Client: The target is a GNAT acetyltransferase domain-containing protein from Propionivibrio: MSSPEEIHYSVSARLDAEELGQLLAAAAGSAYTEAMLTRLIEGSTAYVTARAGDRLVGFGRLLSDGAVTAYINNMAVSPDHQDRGIGGRLLDLLVETAGEVKSIYLYTDTADAFYLRHDFRPSEKRLYVRRRDDTSSIDAPQS

The starting nanobody, numbered sequentially, is: QVQLQESGGGLVQAGGSLRLSCAASGNISSFGVMGWYRQAPGKEREFVAAIFKSGTTLYADSVKGRFTISRDNAKNTVYLQMNSLKPEDTAVYYCASIGTGYWGQGTQVTVSS

The two are predicted to dock like this:
């Protein structure tokens, strides 16, 4: 067996929209345009990347006011690098990056056990969402 | 309000050392992570090093083994010890409170051959 692969973590380091898009598609089935990814990278308060050599294998981002509210989103680990603690390391770094903010929020469809192990708890409050596709579409015919 | 002020930059010959300091107004232990970034002329700002409240440190591959980030909570200061400097380390170095939007003004480091 070759030498163990080393994973390198960085905070808000240079990140290409194309490589992020590939990771998010592979890990989460997300279909962001390159323009949306560029704005996502620029608009995040911070983000953490995990790399094996030059290859992006993990990502997660933070939106925060630095005092009251932070939101973690787009947690992703490449399928071929899962179960190696990368997701946990990304989450720990993001929580520490949030600092002493009062509350950190996220939502998940499928990763309840992971977030419970990292001291997140389900909220009793409902999440309300306004989606552009659910309210209307540009030029959509009326039925 | 947080103000960050870098110091310790200057001109140094290749192979030399410098120690950068980042003095913060306020308690830096309230920030989740403090970091150093650098920007060479005509290039994008790049990550150099970060230190978390827990003491965890992260380094860019290009500086690992040569640079050491540390913090002194009593002095409210973050340091970057830069050893074995190379001409490609020439840049303006910025201290940042990552995730809060607070940045220092930058300090010039110039490494001559």
């Amino acid at each position: 067996m070759s030498s163990p692969e080393e994973i390198h973590y960085s905070v808000s380091a240079r990140l290409d929209a194309e490589e992020l898009g590939q990771l998010l598609a592979a890990a989460a089935g997300s279909a962001y345009t390159e323009a949306m990814l560029t704005r996502l990278i620029e608009g995040s308060t911070a983000y953490v990347t995990a790399r094996a050599g030059d290859r992006l294998v993990g990502f997660g981002r933070l939106l925060s006011d630095g005092a009251v509210t932070a939101y973690i989103n787009n947690m992703a680990v490449s399928p071929d690098h899962q179960d190696r603690g990368i997701g946990g390391r990304l989450l720990d770094l993001l929580v520490e990056t949030a600092g002493e903010v009062k509350s950190i929020y996220l939502y998940t469809d499928t990763a309840d056990a992971f977030y419970l192990r990292h001291d997140f708890r389900p909220s009793e409050k409902r999440l309300y969402v306004r989606r552009r596709d659910d309210t209307s579409s540009i030029d959509a015919p009326q039925s | 309000q947080v103000q960050l002020q870098e110091s310790g930059g200057g001109l140094v010959q290749a192979g030399g050392s410098l120690r950068l300091s980042c003095a913060a107004s306020g308690n830096i232990s309230s920030f989740g992570v403090m970091g150093w970034y650098r920007q060479a002329p005509g290039k994008e700002r790049e990550f150099v090093a970060a230190i978390f409240k827990s003491g965890t440190t992260l380094y860019a591959d290009s500086v690992k083994g040569r640079f050491t980030i540390s913090r002194d909570n009593a002095k409210n200061t973050v340091y970057l010890q830069m050893n074995s400097l190379k001409p490609e380390d020439t840049a303006v170095y910025y201290c940042a409170s990552i995730g809060t939007g607070y940045w220092g003004q930058g300090t010039q480091v110039t490494v001559s051959s």

Consultant: All structures and changes in binding here are predictions, not measurements.

Client: The binder's K53, in CDR2, forms a salt bridge with target E100. What does K53R do to binding?

Consultant: Nothing notable; predicted binding holds steady. Arginine keeps the bridge and also rests against E100, so either positive side chain seems to serve. The starting design remains the incumbent.

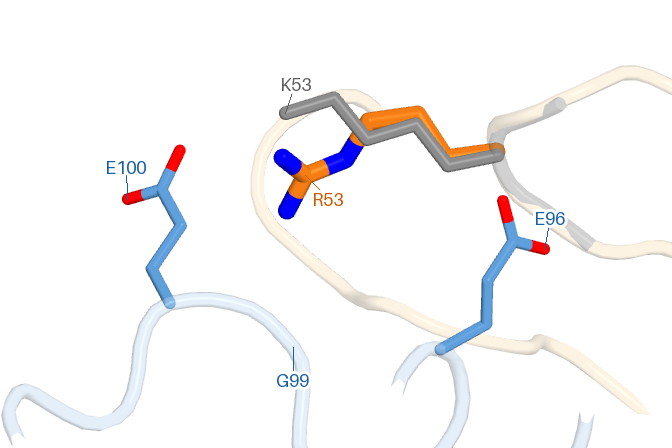
K53R near target E96, G99 and E100, with the old side chain gray, the new one orange and target residues blue. Each close-up shows one of several predicted models, with close polar atoms joined by dashes; the description keeps to bonds found in a majority of the models.

Client: Binder V33 in CDR1 touches target T97, while in CDR2, F52 touches V11, L93 and E96, and L58 touches Y9 and L93. Do V33H, F52H and L58F together impair binding?

Consultant: Yes, predicted binding is severely impaired, and no reliable pose emerges. Polar histidines may suit this largely hydrophobic patch poorly, but no single replacement can be blamed.

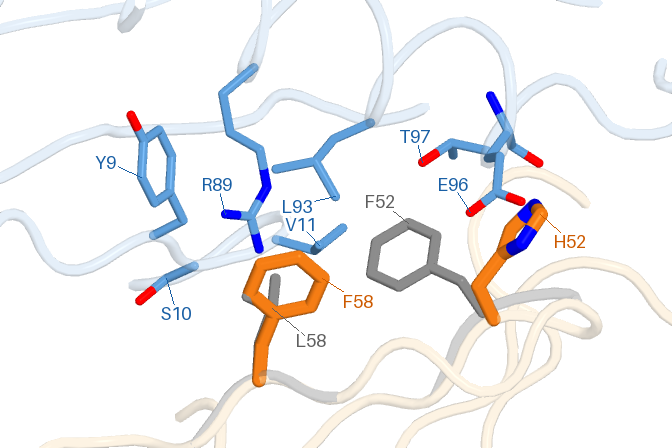
L58F and F52H overlaid on the incumbent's pose, near target Y9, V11, L93 and E96.

Client: Should I prioritize L58A alone, shortening the leucine that meets target Y9 and L93?

Consultant: No; predicted binding falls sharply, and the mutant cannot be placed with confidence. Alanine is probably too short to span the target's strand and helix.

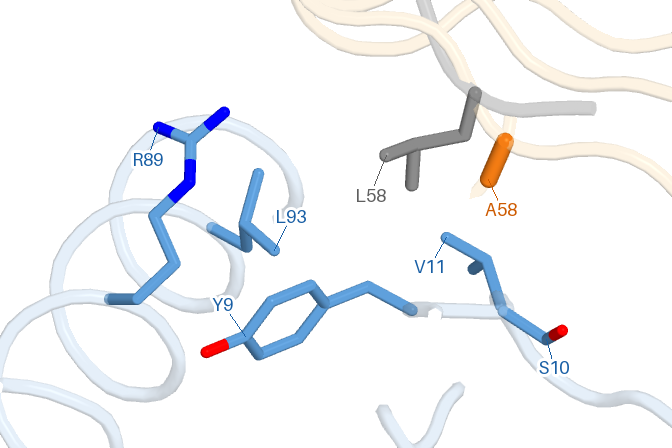
L58A near target Y9, V11 and L93.

Client: Binder S54, in CDR2, hydrogen-bonds to target E96 through backbone and side chain. Would S54Y help or hurt?

Consultant: Hurt, badly, in the prediction, leaving no dependable pose. Tyrosine keeps a hydroxyl but probably holds it too far out to replace serine's.

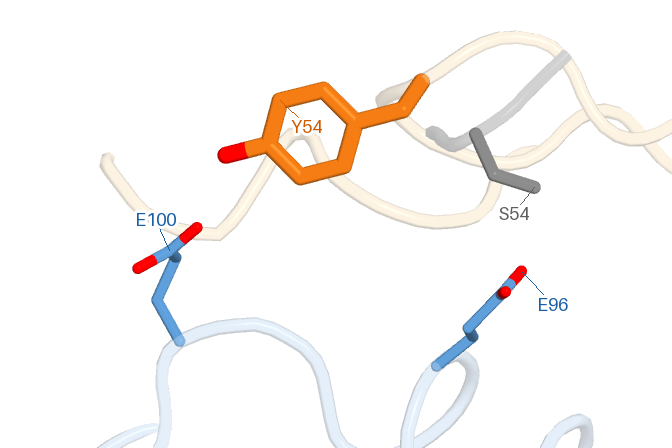
S54Y near target E96 and E100.

Client: Binder I98, in CDR3, lies against target V11. How does I98R alter the interaction?

Consultant: It leaves the predicted interaction about the same. Arginine still meets V11, presumably through its hydrocarbon stem, and adds a hydrogen bond to target S12 without evident benefit. I98 stays.

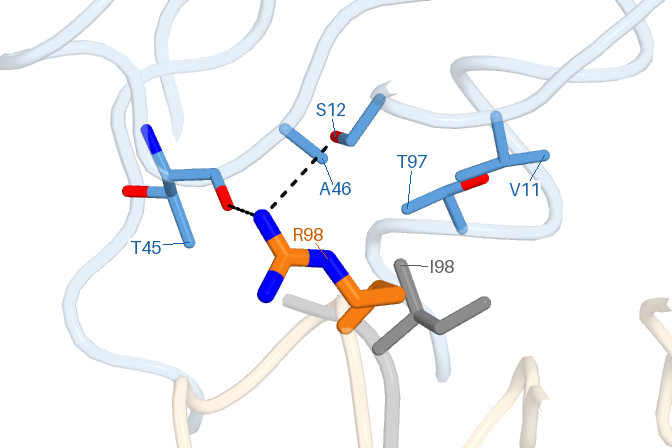
I98R near target V11, S12 and T97.

Client: Binder T100, in CDR3, has no consistent target contact. Does T100P make the association less stable?

Consultant: No, the modelled association becomes more stable, and this mutant becomes the incumbent. Proline makes no consistent contact either, so contacts don't explain the gain; it may stiffen the loop in a useful shape.

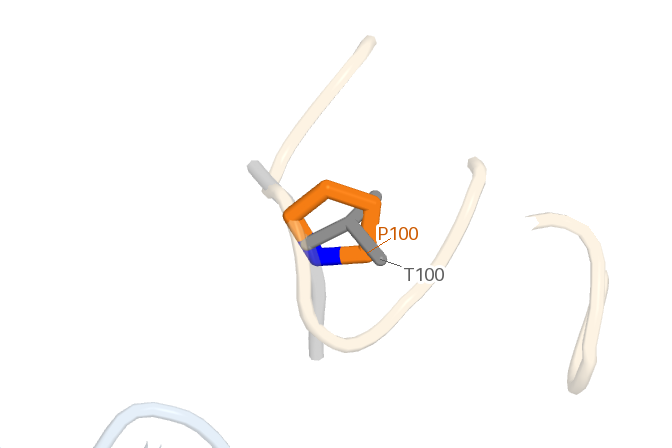
T100P, with no target residue close enough to draw.

Client: Next door, binder G99 only grazes target T45. What does G99A do to binding?

Consultant: It strengthens predicted binding and is carried forward. Alanine brushes target T45, L62, S64, G66, T97 and A98. Binder I98 gains contact with T97 and S30 with E100, while binder F52 loses T97 and E44 loses a salt bridge to R14. The methyl may fill a small hollow or steady CDR3.

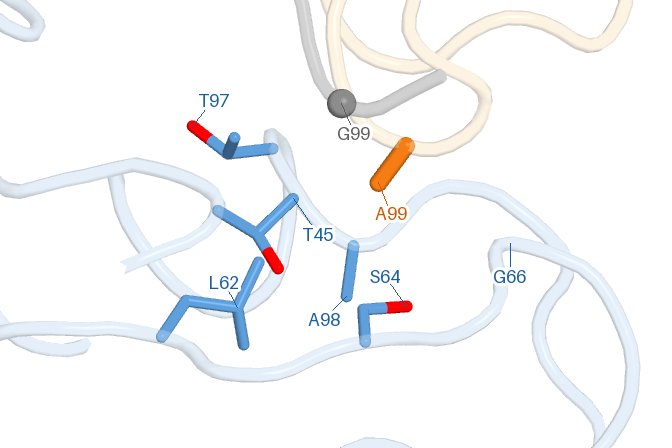
G99A near target T45, L62, S64, G66, T97 and A98.

Client: Binder A50, in CDR2, just reaches target V11. Does A50H impair binding?

Consultant: Yes, heavily, by prediction, and no convincing pose remains. There is probably no room for a polar ring beside V11.

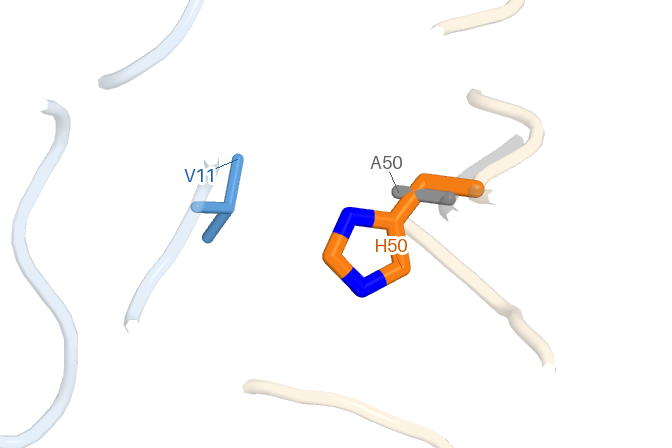
A50H near target V11.

Client: Binder K53 pairs with target E100, S54 bonds to E96, and L58 now touches Y9, S10 and L93. Should I prioritize K53R, S54L and L58R together?

Consultant: No; predicted binding drops steeply, with no trustworthy pose. K53R was tolerated alone, so suspicion falls on losing serine's hydroxyl, putting charge into leucine's hydrophobic site, or both.

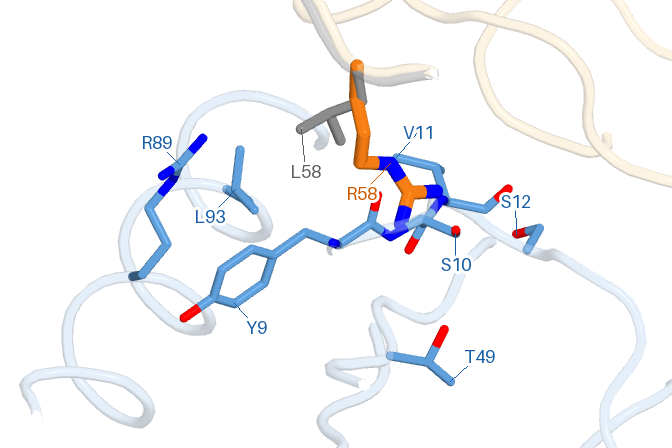
L58R overlaid on the incumbent's pose, near target Y9, S10 and L93.

Client: Binder S30, in CDR1, sits against target E100. Would S30R help or hurt?

Consultant: Neither, really, as modelled. Arginine merely skims target G66 and forms no salt bridge with E100, which may be why its charge adds nothing. The incumbent stands.

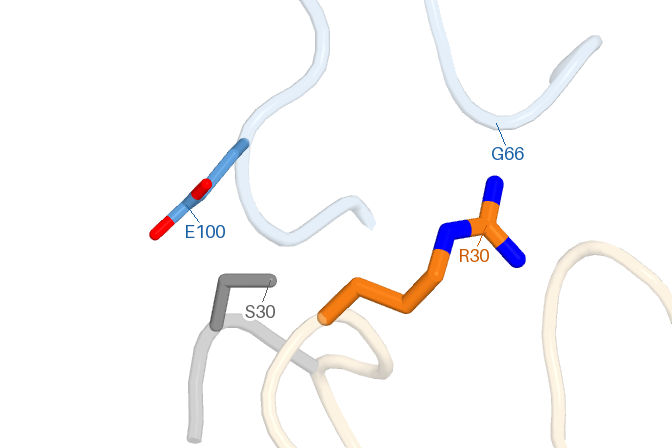
S30R near target G66 and E100.

Client: Binder S30 meets target E100, V33 meets T97, and G101 in CDR3 has no regular contact. How do S30R, V33A and G101K together alter the interaction?

Consultant: The predicted interaction is enhanced, and all three enter the incumbent. The new contacts are faint: R30 with target E100, A33 with E96, and K101 with S12. These hardly explain the gain. S30R alone was neutral, which suggests the other replacements or the combination matter.

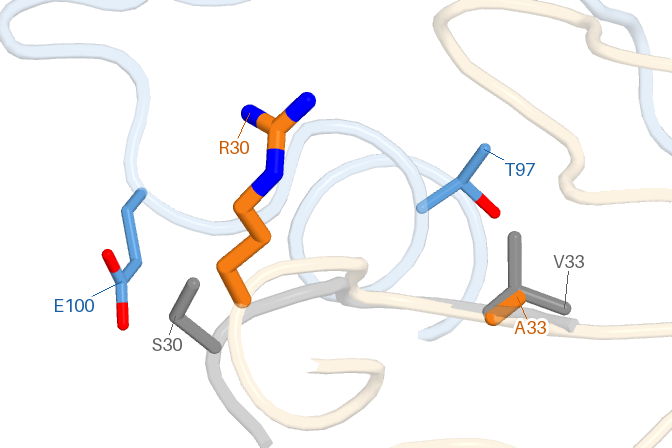
S30R and V33A near target T97 and E100.

Client: Binder L58 still rests on target Y9, S10 and L93. Does L58P make the association less stable?

Consultant: Yes, much less stable in the model. Proline only brushes target Y9 and V11. Binder A50 gains contact with V11, and S54 a backbone hydrogen bond to E96, without compensating. Like alanine, proline probably lacks leucine's reach, and it may distort the binder's strand.

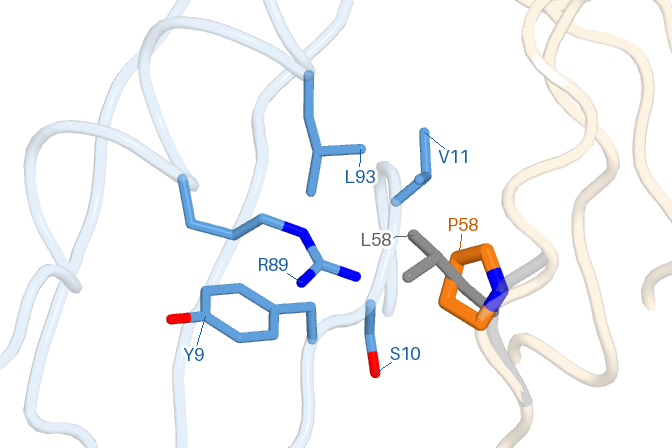
L58P near target Y9, S10, V11 and L93.

Client: Binder G32, in CDR1, lightly touches target E96, T97 and G99. What does G32K do to binding?

Consultant: It greatly weakens predicted binding, even though lysine lies against target G99 and E100 and forms a salt bridge with the latter. The contacts don't account for the loss; perhaps the loop needs glycine's flexibility or small size.

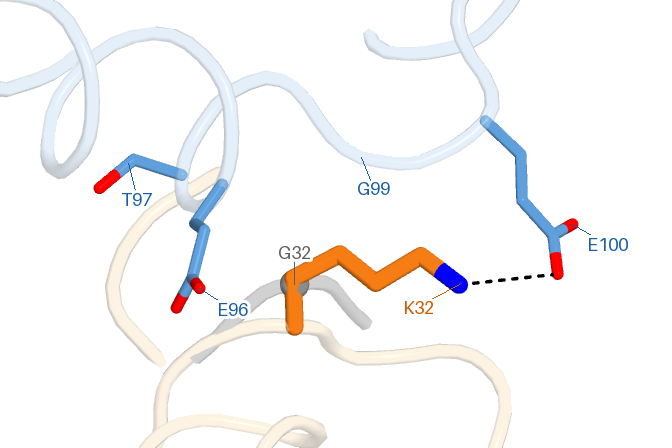
G32K near target E96, T97, G99 and E100.

Client: Binder F31, in CDR1, has no lasting contact, K53 pairs with target E100, and A99 now rests on T97. Do F31L, K53R and A99G together impair binding?

Consultant: Yes, predicted binding suffers greatly. L31 grazes target G99, R53 keeps the E100 bridge, and the restored glycine only skims target T45 and T97. Undoing the favorable G99A plausibly contributes, though F31 may also support its own loop.

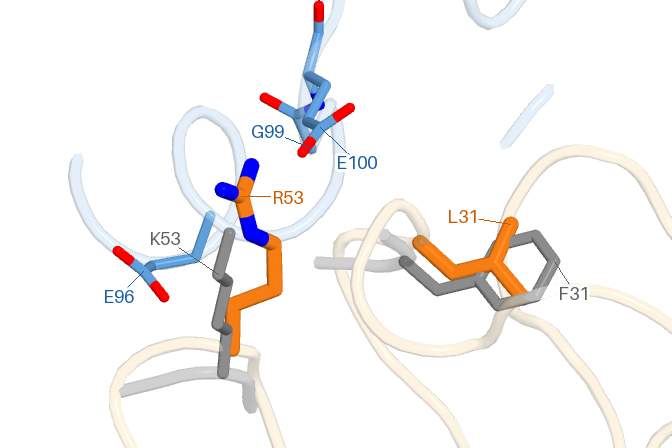
K53R and F31L near target E96, G99 and E100.

Client: Binder F52 now covers target L93 and E96. Should I prioritize F52S?

Consultant: No; predicted binding falls a long way, and the pose becomes uncertain. Serine probably cannot replace the broad nonpolar face that the ring lays on the helix.

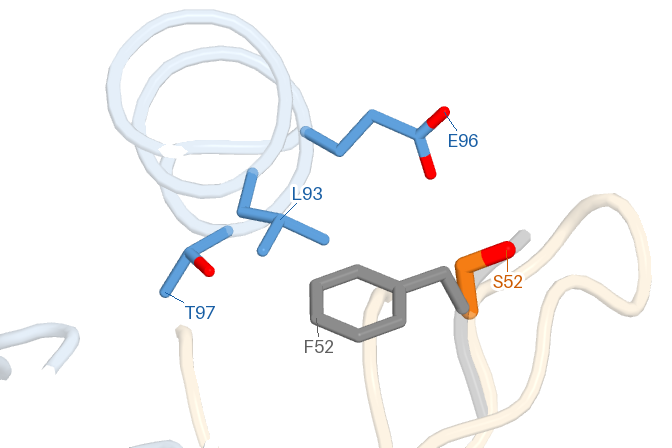
F52S overlaid on the incumbent's pose, near target L93, E96 and T97.

Client: In CDR2, binder K53 and S54 engage target E100 and E96, and Y59 grazes Y9. Would K53D, S54D and Y59G together help or hurt?

Consultant: Hurt, severely, according to the prediction, with no credible pose. Two aspartates facing two glutamates would be expected to repel, and glycine may loosen the binder's strand, but their shares cannot be separated.

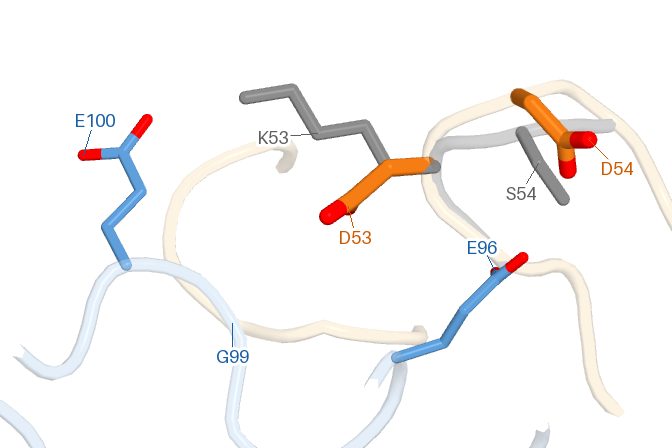
K53D and S54D overlaid on the incumbent's pose, near target E96, G99 and E100.

Client: Binder R30 makes only glancing contact with target E100. How does R30H alter the interaction?

Consultant: It leaves the predicted interaction essentially unaltered. Histidine rests against E100 and hydrogen-bonds to it, yet the position seems tolerant of different polar residues. R30 stays.

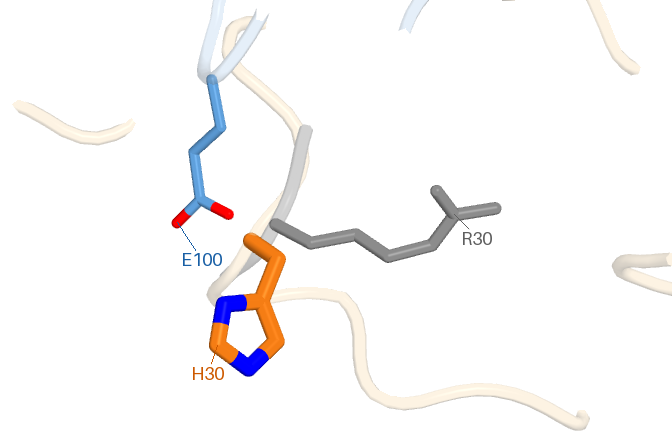
R30H near target E100.

Client: Which design is best overall?

Consultant: The incumbent carrying S30R, V33A, G99A, T100P and G101K. It is predicted to bind far better than the start, with moderate confidence in its interface: QVQLQESGGGLVQAGGSLRLSCAASGNISRFGAMGWYRQAPGKEREFVAAIFKSGTTLYADSVKGRFTISRDNAKNTVYLQMNSLKPEDTAVYYCASIAPKYWGQGTQVTVSS

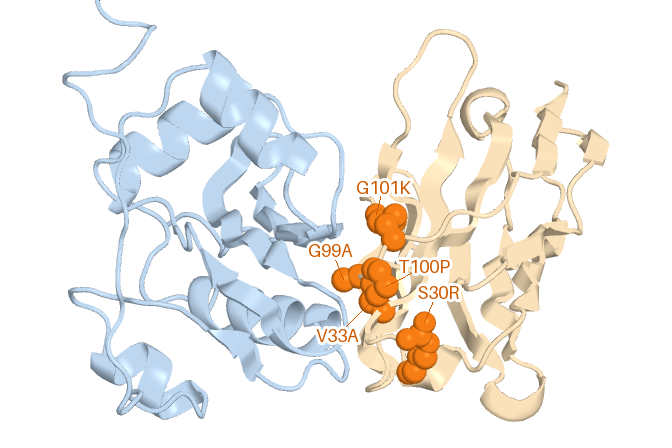
The final complex, target pale blue and binder pale orange, with side chains that differ from the start as orange spheres.

Client: What does this target want from a binder?

Consultant: The predictions favor hydrophobic cover for the target's Y9–V11 strand and the helix bearing L93 and T97: phenylalanine at binder 52, leucine at 58, and I98, where arginine is also tolerated. The framework adds contacts that no mutant tests: Y37 hydrogen-bonds to the backbone of target V11, F47 covers S10, V11 and A13, E44 touches R14, and K64 pairs with E6.

For the target's acidic E96 and E100, the predictions favor a small hydrogen-bond donor, serine, at binder 54 and lysine or arginine at 53. In CDR3 they favor alanine at 99, against target T97, followed by proline.

They disfavor shrinking binder 52 or 58, enlarging 32, 50 or 54, and probably placing acids opposite the glutamates. An extra hydrogen bond or salt bridge does not by itself mean better predicted binding.